# Substitutions in a minibinder against a bacterial HIT domain-containing protein

The target is a bacterial HIT domain-containing protein.

Target sequence: MSEDFYCDEVFSGKTPVNKVIETDHVLAYYHTKPFYPIHIVAVPKRHISSLLTLQESDNETLLELLGVIKQVAAMVTEKYGACRVSTNLGDYQDSKHLHWHIYFGEPLR

Starting minibinder: SAIVRRELEELIEAFKNANPNFVSQFYVVYMGALAARKKLIAEGGGKSPLLKRIDALAAKAQASIEKFYKENPEALKPPQ

A model of the two together, with the target as the first chain:
Amino acid sequence: MSEDFYCDEVFSGKTPVNKVIETDHVLAYYHTKPFYPIHIVAVPKRHISSLLTLQESDNETLLELLGVIKQVAAMVTEKYGACRVSTNLGDYQDSKHLHWHIYFGEPLR
Amino acid sequence: SAIVRRELEELIEAFKNANPNFVSQFYVVYMGALAARKKLIAEGGGKSPLLKRIDALAAKAQASIEKFYKENPEALKPPQ
């Protein structure tokens, strides 16, 4: 079993989320345990472990993911004046499912 | 100003409709109120009655955030 919060909890419906955008292959929603006052994650619906494991077969999903990230980042920047976009690798990943953080504000903790 | 008033009214409605299980909805209201406040002051509205209304909404959103974590202390733990 992968250490995959998104497949196990979110896409199963076990943990309801506050959705921002949903496409055929991507979901963006407000982080359930935010580190920042505005904290959104963008996630492919199928399991991709991290940025480091992308393959050519992932290209369509990756383009869709980038489009969602851009749309969310534009919204956050327009509303609040700035944002950061990041994805964690290796031991910085809390879950071994590729996810991108789009966020604004001072760290909450 | 009319823009700030409209933004405030939208945030008040969002607060009223907020699902208390989604702390992010209160953060959106809180941060939206701070953004509206900044815009109002930049327009020279530091003495506008809208400022008190904005500050009241920010305080309500902040109180709802505090209530959420009081009732859900596990949400303060590091994410998995």

All structures and binding outcomes here come from computation rather than experiment.

## Trial 1: Glu74→Gly

Binder Glu74, in helix 4, grazes target Lys33. Replacing it with glycine is predicted to be harmful, so the starting design remains the parent, the best design so far. Gly74 still grazes Lys33, but binder Gln25 loses its packing against target Asn18. Glycine's flexibility may weaken the helix.

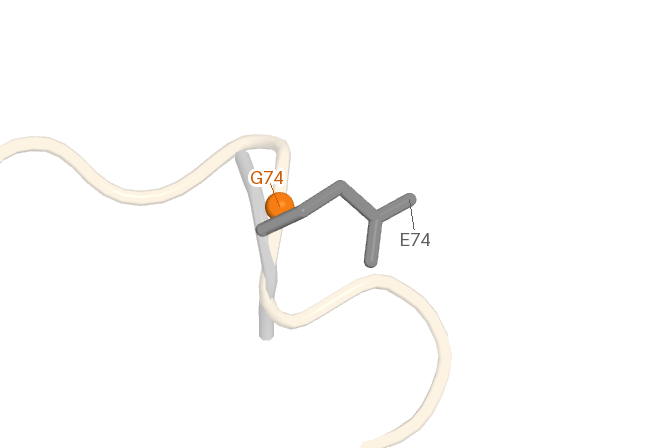
Glu74→Gly, with no target residue near enough to draw; close-ups show old side chains in gray, new ones in orange and target residues in blue. Dashes in these pictures mark polar contacts in a single prediction; a bond that most other predictions lack is treated as absent in the text.

## Trial 2: Ala35→Val

Binder Ala35, in helix 2, just reaches target Lys79 and Tyr80. The valine variant is predicted to bind better and becomes the parent. Val35 rests against Tyr80, its extra methyl groups probably filling space beside the ring.

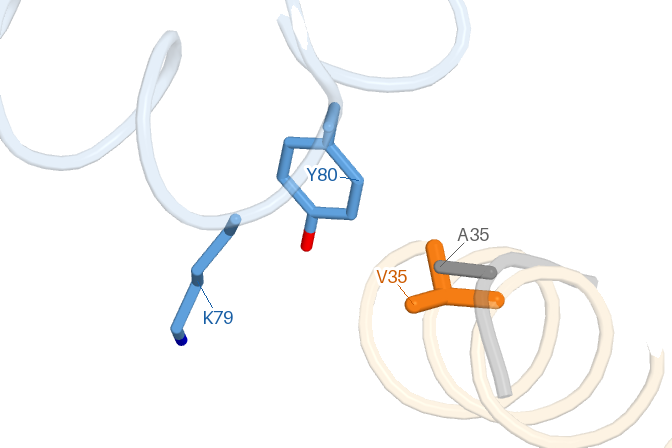
Ala35→Val beside target Lys79 and Tyr80.

## Trial 3: Tyr27→Ile

Binder Tyr27, in helix 2, lies against target Pro34, Pro37 and Leu108. Isoleucine scores far below the parent. It keeps both prolines but loses Leu108, suggesting that spanning this nonpolar patch takes the ring's reach. New contacts from binder Tyr69 and Glu74 do not compensate.

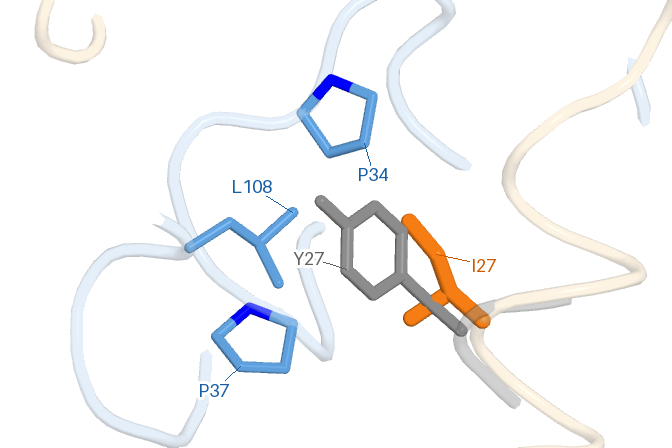
Tyr27→Ile with target Pro34, Pro37 and Leu108.

## Trial 4: Gln80→Met

The binder's C-terminal Gln80 sits against target Asp94. Methionine is predicted to be harmless but no help, and the parent stays. Met80 finds no lasting contact, so the glutamine's contact probably contributes little.

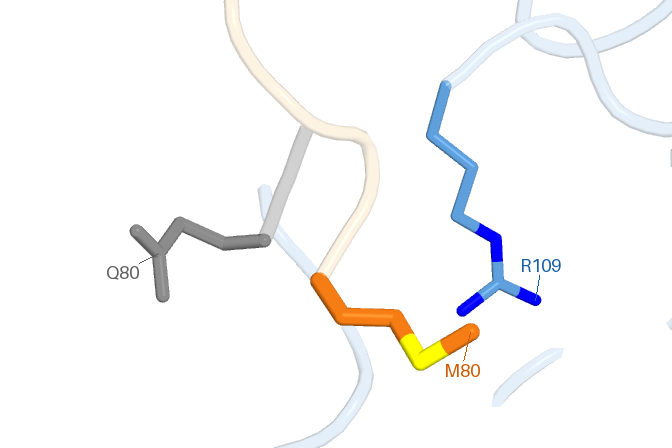
Gln80→Met near target Arg109, with the parent overlaid on the new pose.

## Trial 5: Ala75→Asp and Gln80→Arg

Binder Ala75, in helix 4, brushes target Lys33 and Arg109, while binder Gln80 meets target Asp94. The pair scores level with the parent and is not kept. Asp75 only grazes Lys33, and Arg80 only grazes Asp94; despite complementary charges, neither forms a salt bridge.

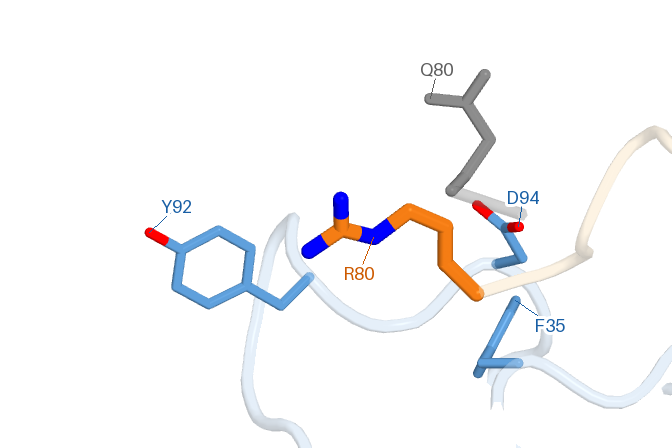
Gln80→Arg with target Phe35, Tyr92 and Asp94.

## Trial 6: Phe22→Tyr and Pro79→His

Both are binder loop positions: Phe22 covers target Pro16, Val17 and Asn18, and Pro79 rests on target Phe35. Together the substitutions are predicted to destabilize the complex. Tyr22 keeps the same partners, whereas His79 trades Phe35 for a hydrogen bond to target Asp94. Losing proline's packing and rigidity may be the cost, but neither substitution is tested alone.

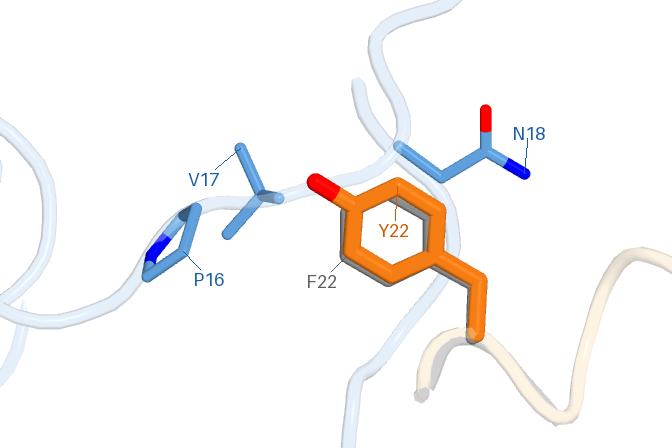
Phe22→Tyr against target Pro16, Val17 and Asn18.

## Trial 7: Gly32→Asp and Pro78→Ser

Binder Gly32, in helix 2, scarcely reaches target Tyr80, and Pro78, in the binder's tail, skims target Arg109. This variant scores above the parent and replaces it. Asp32 forms a salt bridge with target Lys79 and both packs against and hydrogen-bonds to Tyr80, while Ser78 settles against target Lys33. A carboxylate suits the neighboring amine and hydroxyl and plausibly explains the gain, though Ser78 may contribute.

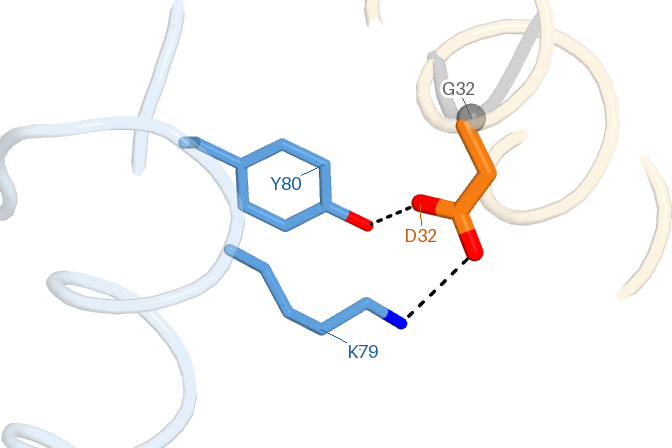
Gly32→Asp with target Lys79 and Tyr80.

## Trial 8: Tyr69→Phe

Binder Tyr69, in helix 3, lightly contacts target Pro34 and Leu108. Removing its hydroxyl is predicted to be harmful. Phe69 has no persistent target contact, so the hydroxyl may help hold this edge of the interface, although such faint contacts explain little.

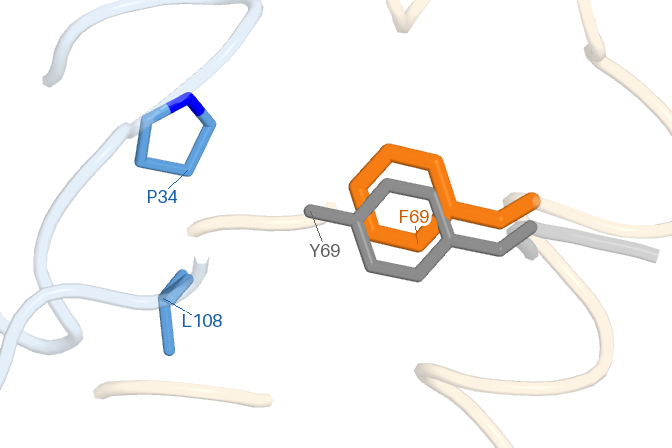
Tyr69→Phe near target Pro34 and Leu108.

## Trial 9: Ala75→Asp and Gln80→Met

Binder Ala75 still brushes target Lys33 and Arg109, and binder Gln80 now hydrogen-bonds through its backbone to target Asp94. The pair is predicted to stabilize the complex, and both are carried forward. Asp75 lies against Lys33, while Met80 nestles among target Phe35, Tyr36, His101 and Tyr103, an aromatic pocket suited to a flexible, nonpolar side chain.

Neither substitution brings a gain in trials 4 and 5. Their combination, or the presence of binder Asp32 and Ser78, may let the tail reach the pocket.

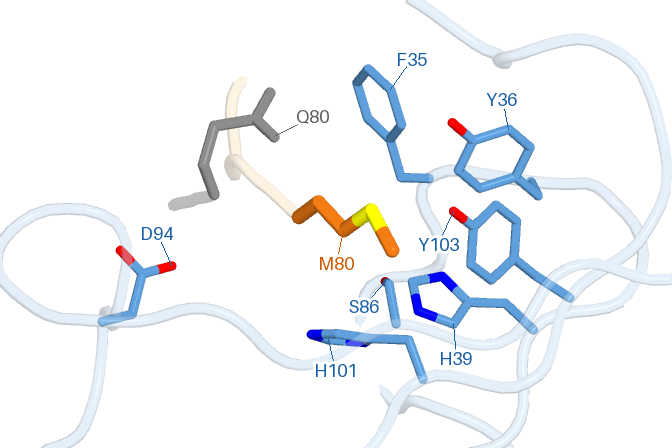
Gln80→Met with target residues including Phe35, Tyr36, His101 and Tyr103.

## Trial 10: Phe22→Met

Binder Phe22 lies across target Pro16, Val17 and Asn18. With methionine, predicted binding is about unchanged, and the parent stays. Met22 retains Pro16 and Val17, suggesting that nonpolar bulk can stand in for the ring.

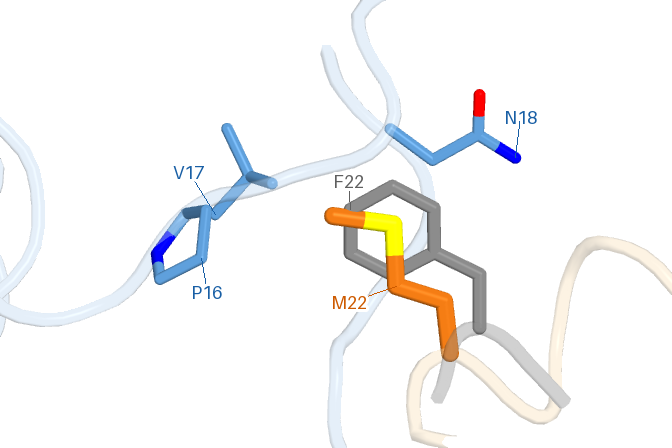
Phe22→Met beside target Pro16, Val17 and Asn18.

## Trial 11: Gln25→Ser and Asp75→Glu

Binder Gln25, in helix 2, grazes target Asn18, and binder Asp75 leans on target Lys33. The variant scores about even with the parent and is set aside. Ser25 hydrogen-bonds to Asn18, but Glu75 only skims target Thr32 and Lys33, and binder Leu76 loses its backbone hydrogen bond to target Arg109. Gains and losses may cancel.

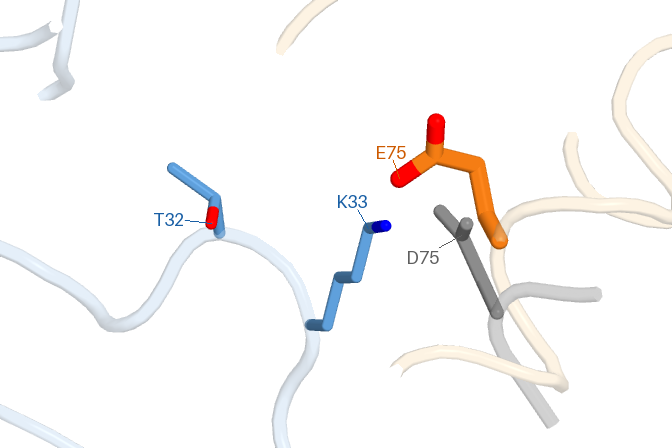
Asp75→Glu near target Thr32 and Lys33.

## Trial 12: Phe22→Met and Gln25→Lys

Binder Phe22 covers target Pro16, Val17 and Asn18, the last also brushed by binder Gln25. The substitutions are predicted to be harmless, but are not adopted. Met22 reaches all the ring's partners and Lys25 lies against Asn18, so the patch apparently stays similarly covered.

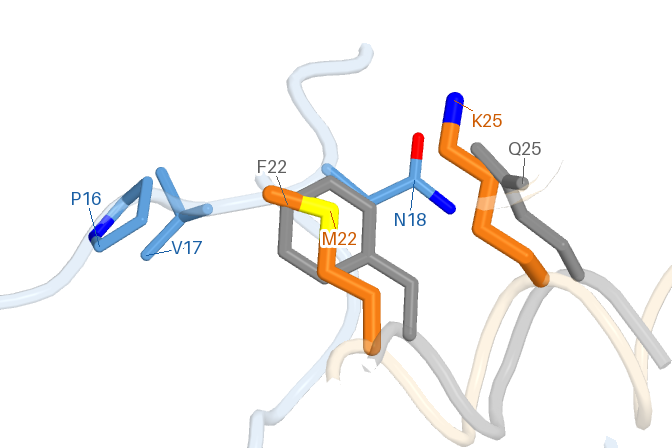
Phe22→Met and Gln25→Lys with target Pro16, Val17 and Asn18.

## Trial 13: Val35→Ala and Met80→Gln

Binder Val35 contacts target Tyr80, and binder Met80 occupies the aromatic pocket. With both starting residues restored, the design is predicted to bind worse. Ala35 merely grazes target Lys79, and Gln80 only brushes target Phe35 and Asp94. Lost nonpolar packing is the likely cause, though each site's share is unknown.

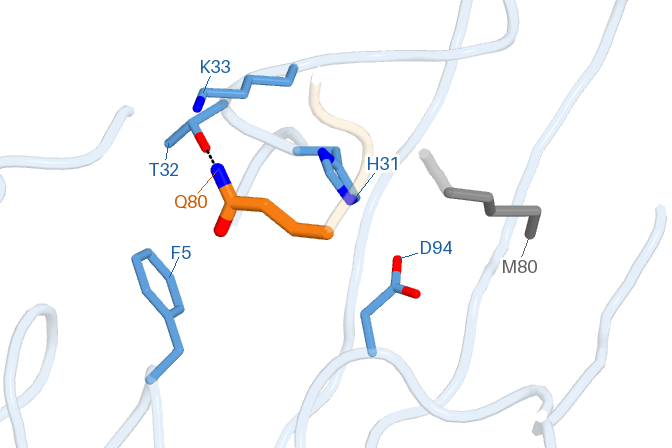
Met80→Gln with target residues including Phe5, Lys33 and Asp94, the parent overlaid on the new pose.

## Trial 14: Ser24→Ile and Met80→Gln

Binder Ser24, in helix 2, hydrogen-bonds to target Asn18 and rests on target Tyr30, while binder Met80 sits in the aromatic pocket. This pair is predicted to be very harmful. Ile24 contacts target Tyr30 and Pro34 but cannot make the hydrogen bond, and Gln80 leaves the pocket. Binder Phe22 also loses its packing against target Val17 and Asn18, so the damage probably spans several sites.

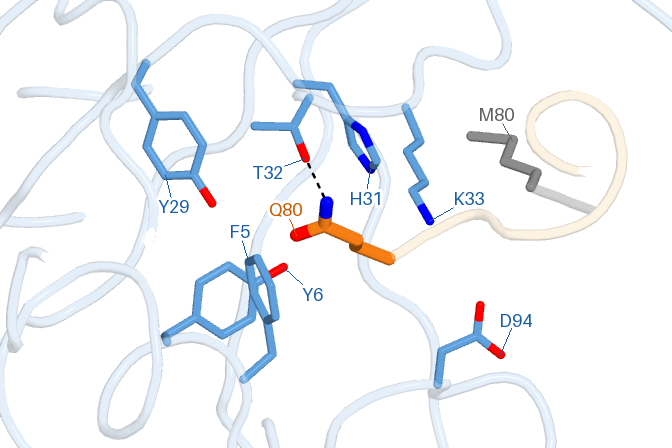
Met80→Gln with target residues including Phe5, Tyr6 and Asp94, the parent overlaid on the new pose.

## Trial 15: Asp75→Gly and Ser78→Asp

Binder Asp75 and Ser78 both contact target Lys33, and the Ser78 backbone hydrogen-bonds to target Arg109. The predicted effect is neutral, so the parent stands. Gly75 loses regular contact, while Asp78 lies against target Phe5 and hydrogen-bonds with target Tyr29, His31 and Thr32. The tail seems to exchange one site for another of similar worth.

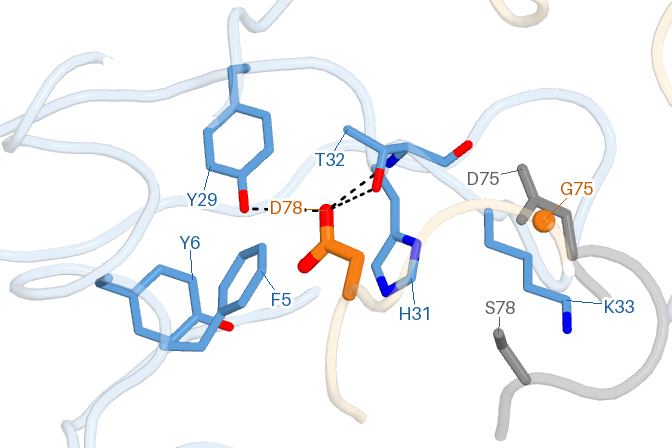
Ser78→Asp and Asp75→Gly with target residues including Phe5, Tyr29, His31 and Thr32, the parent overlaid on the new pose.

## Trial 16: Phe22→Glu and Asp32→Glu

Binder Phe22 covers target Pro16 through Asn18, and binder Asp32 engages target Lys79 and Tyr80. The variant is predicted to bind far worse. Glu32 preserves the salt bridge and hydrogen bond, but Glu22 hardly meets its patch, and binder Ser24 loses its bond to Asn18. Charge on a largely nonpolar surface is the likelier cause, though it is not isolated.

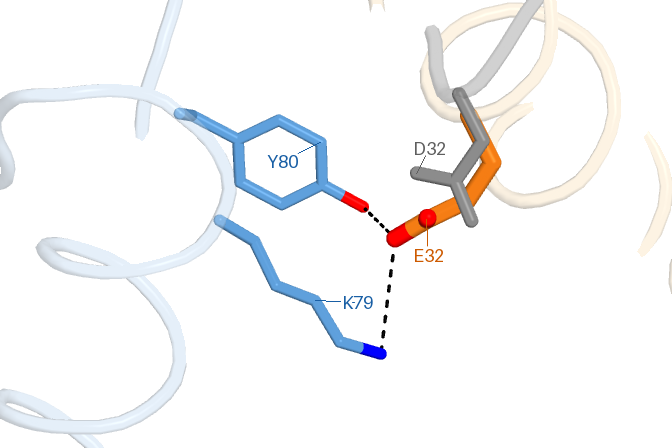
Asp32→Glu beside target Lys79 and Tyr80.

## Trial 17: Ser24→Gln

Binder Ser24 sits on target Tyr30 and hydrogen-bonds to target Asn18. Glutamine scores below the parent. It keeps Tyr30 but loses the bond, and binder Phe22 slips from target Val17 and Asn18. Both also happen in trial 14, suggesting that larger side chains fit poorly here, whatever their polarity.

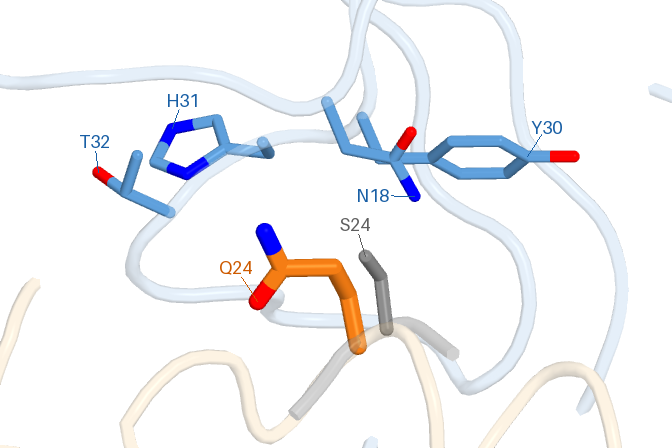
Ser24→Gln with target Asn18, Tyr30, His31 and Thr32.

## The resulting design

The best design comes from trial 9 and scores far above the start. It carries Gly32→Asp, Ala35→Val, Ala75→Asp, Pro78→Ser and Gln80→Met, and its interface is predicted with confidence.

Final sequence: SAIVRRELEELIEAFKNANPNFVSQFYVVYMDALVARKKLIAEGGGKSPLLKRIDALAAKAQASIEKFYKENPEDLKSPM

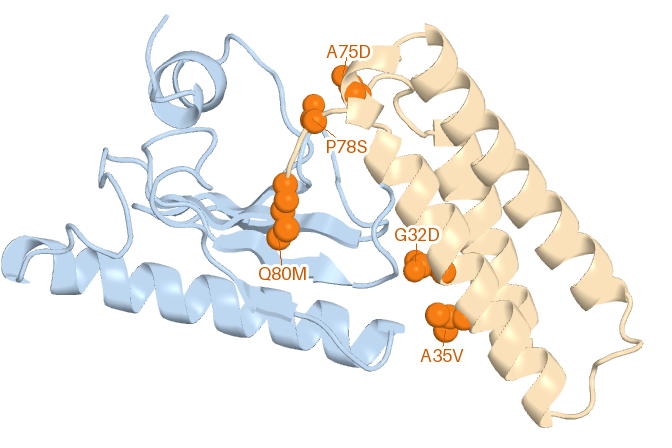
The final complex, with the target pale blue, the binder pale orange and substituted side chains as orange spheres.

## What this target wants from a binder

The predictions favor an interface built on binder helix 2: a small hydrogen-bonding serine at 24 for target Asn18, a tyrosine at 27 spanning target Pro34, Pro37 and Leu108, a carboxylate at 32 for target Lys79 and Tyr80, and valine at 35 against that same tyrosine. Binder Val23, Val28 and Met31 add nonpolar packing but are not varied.

Elsewhere on the binder, they favor phenylalanine or methionine at 22, tyrosine at 69, and methionine at 80, provided the tail can reach the target's aromatic pocket. Positions 25, 75 and 78 appear more tolerant.

They disfavor larger residues at 24, isoleucine at 27, glycine at 74 and, on the evidence of a paired substitution, negative charge at 22.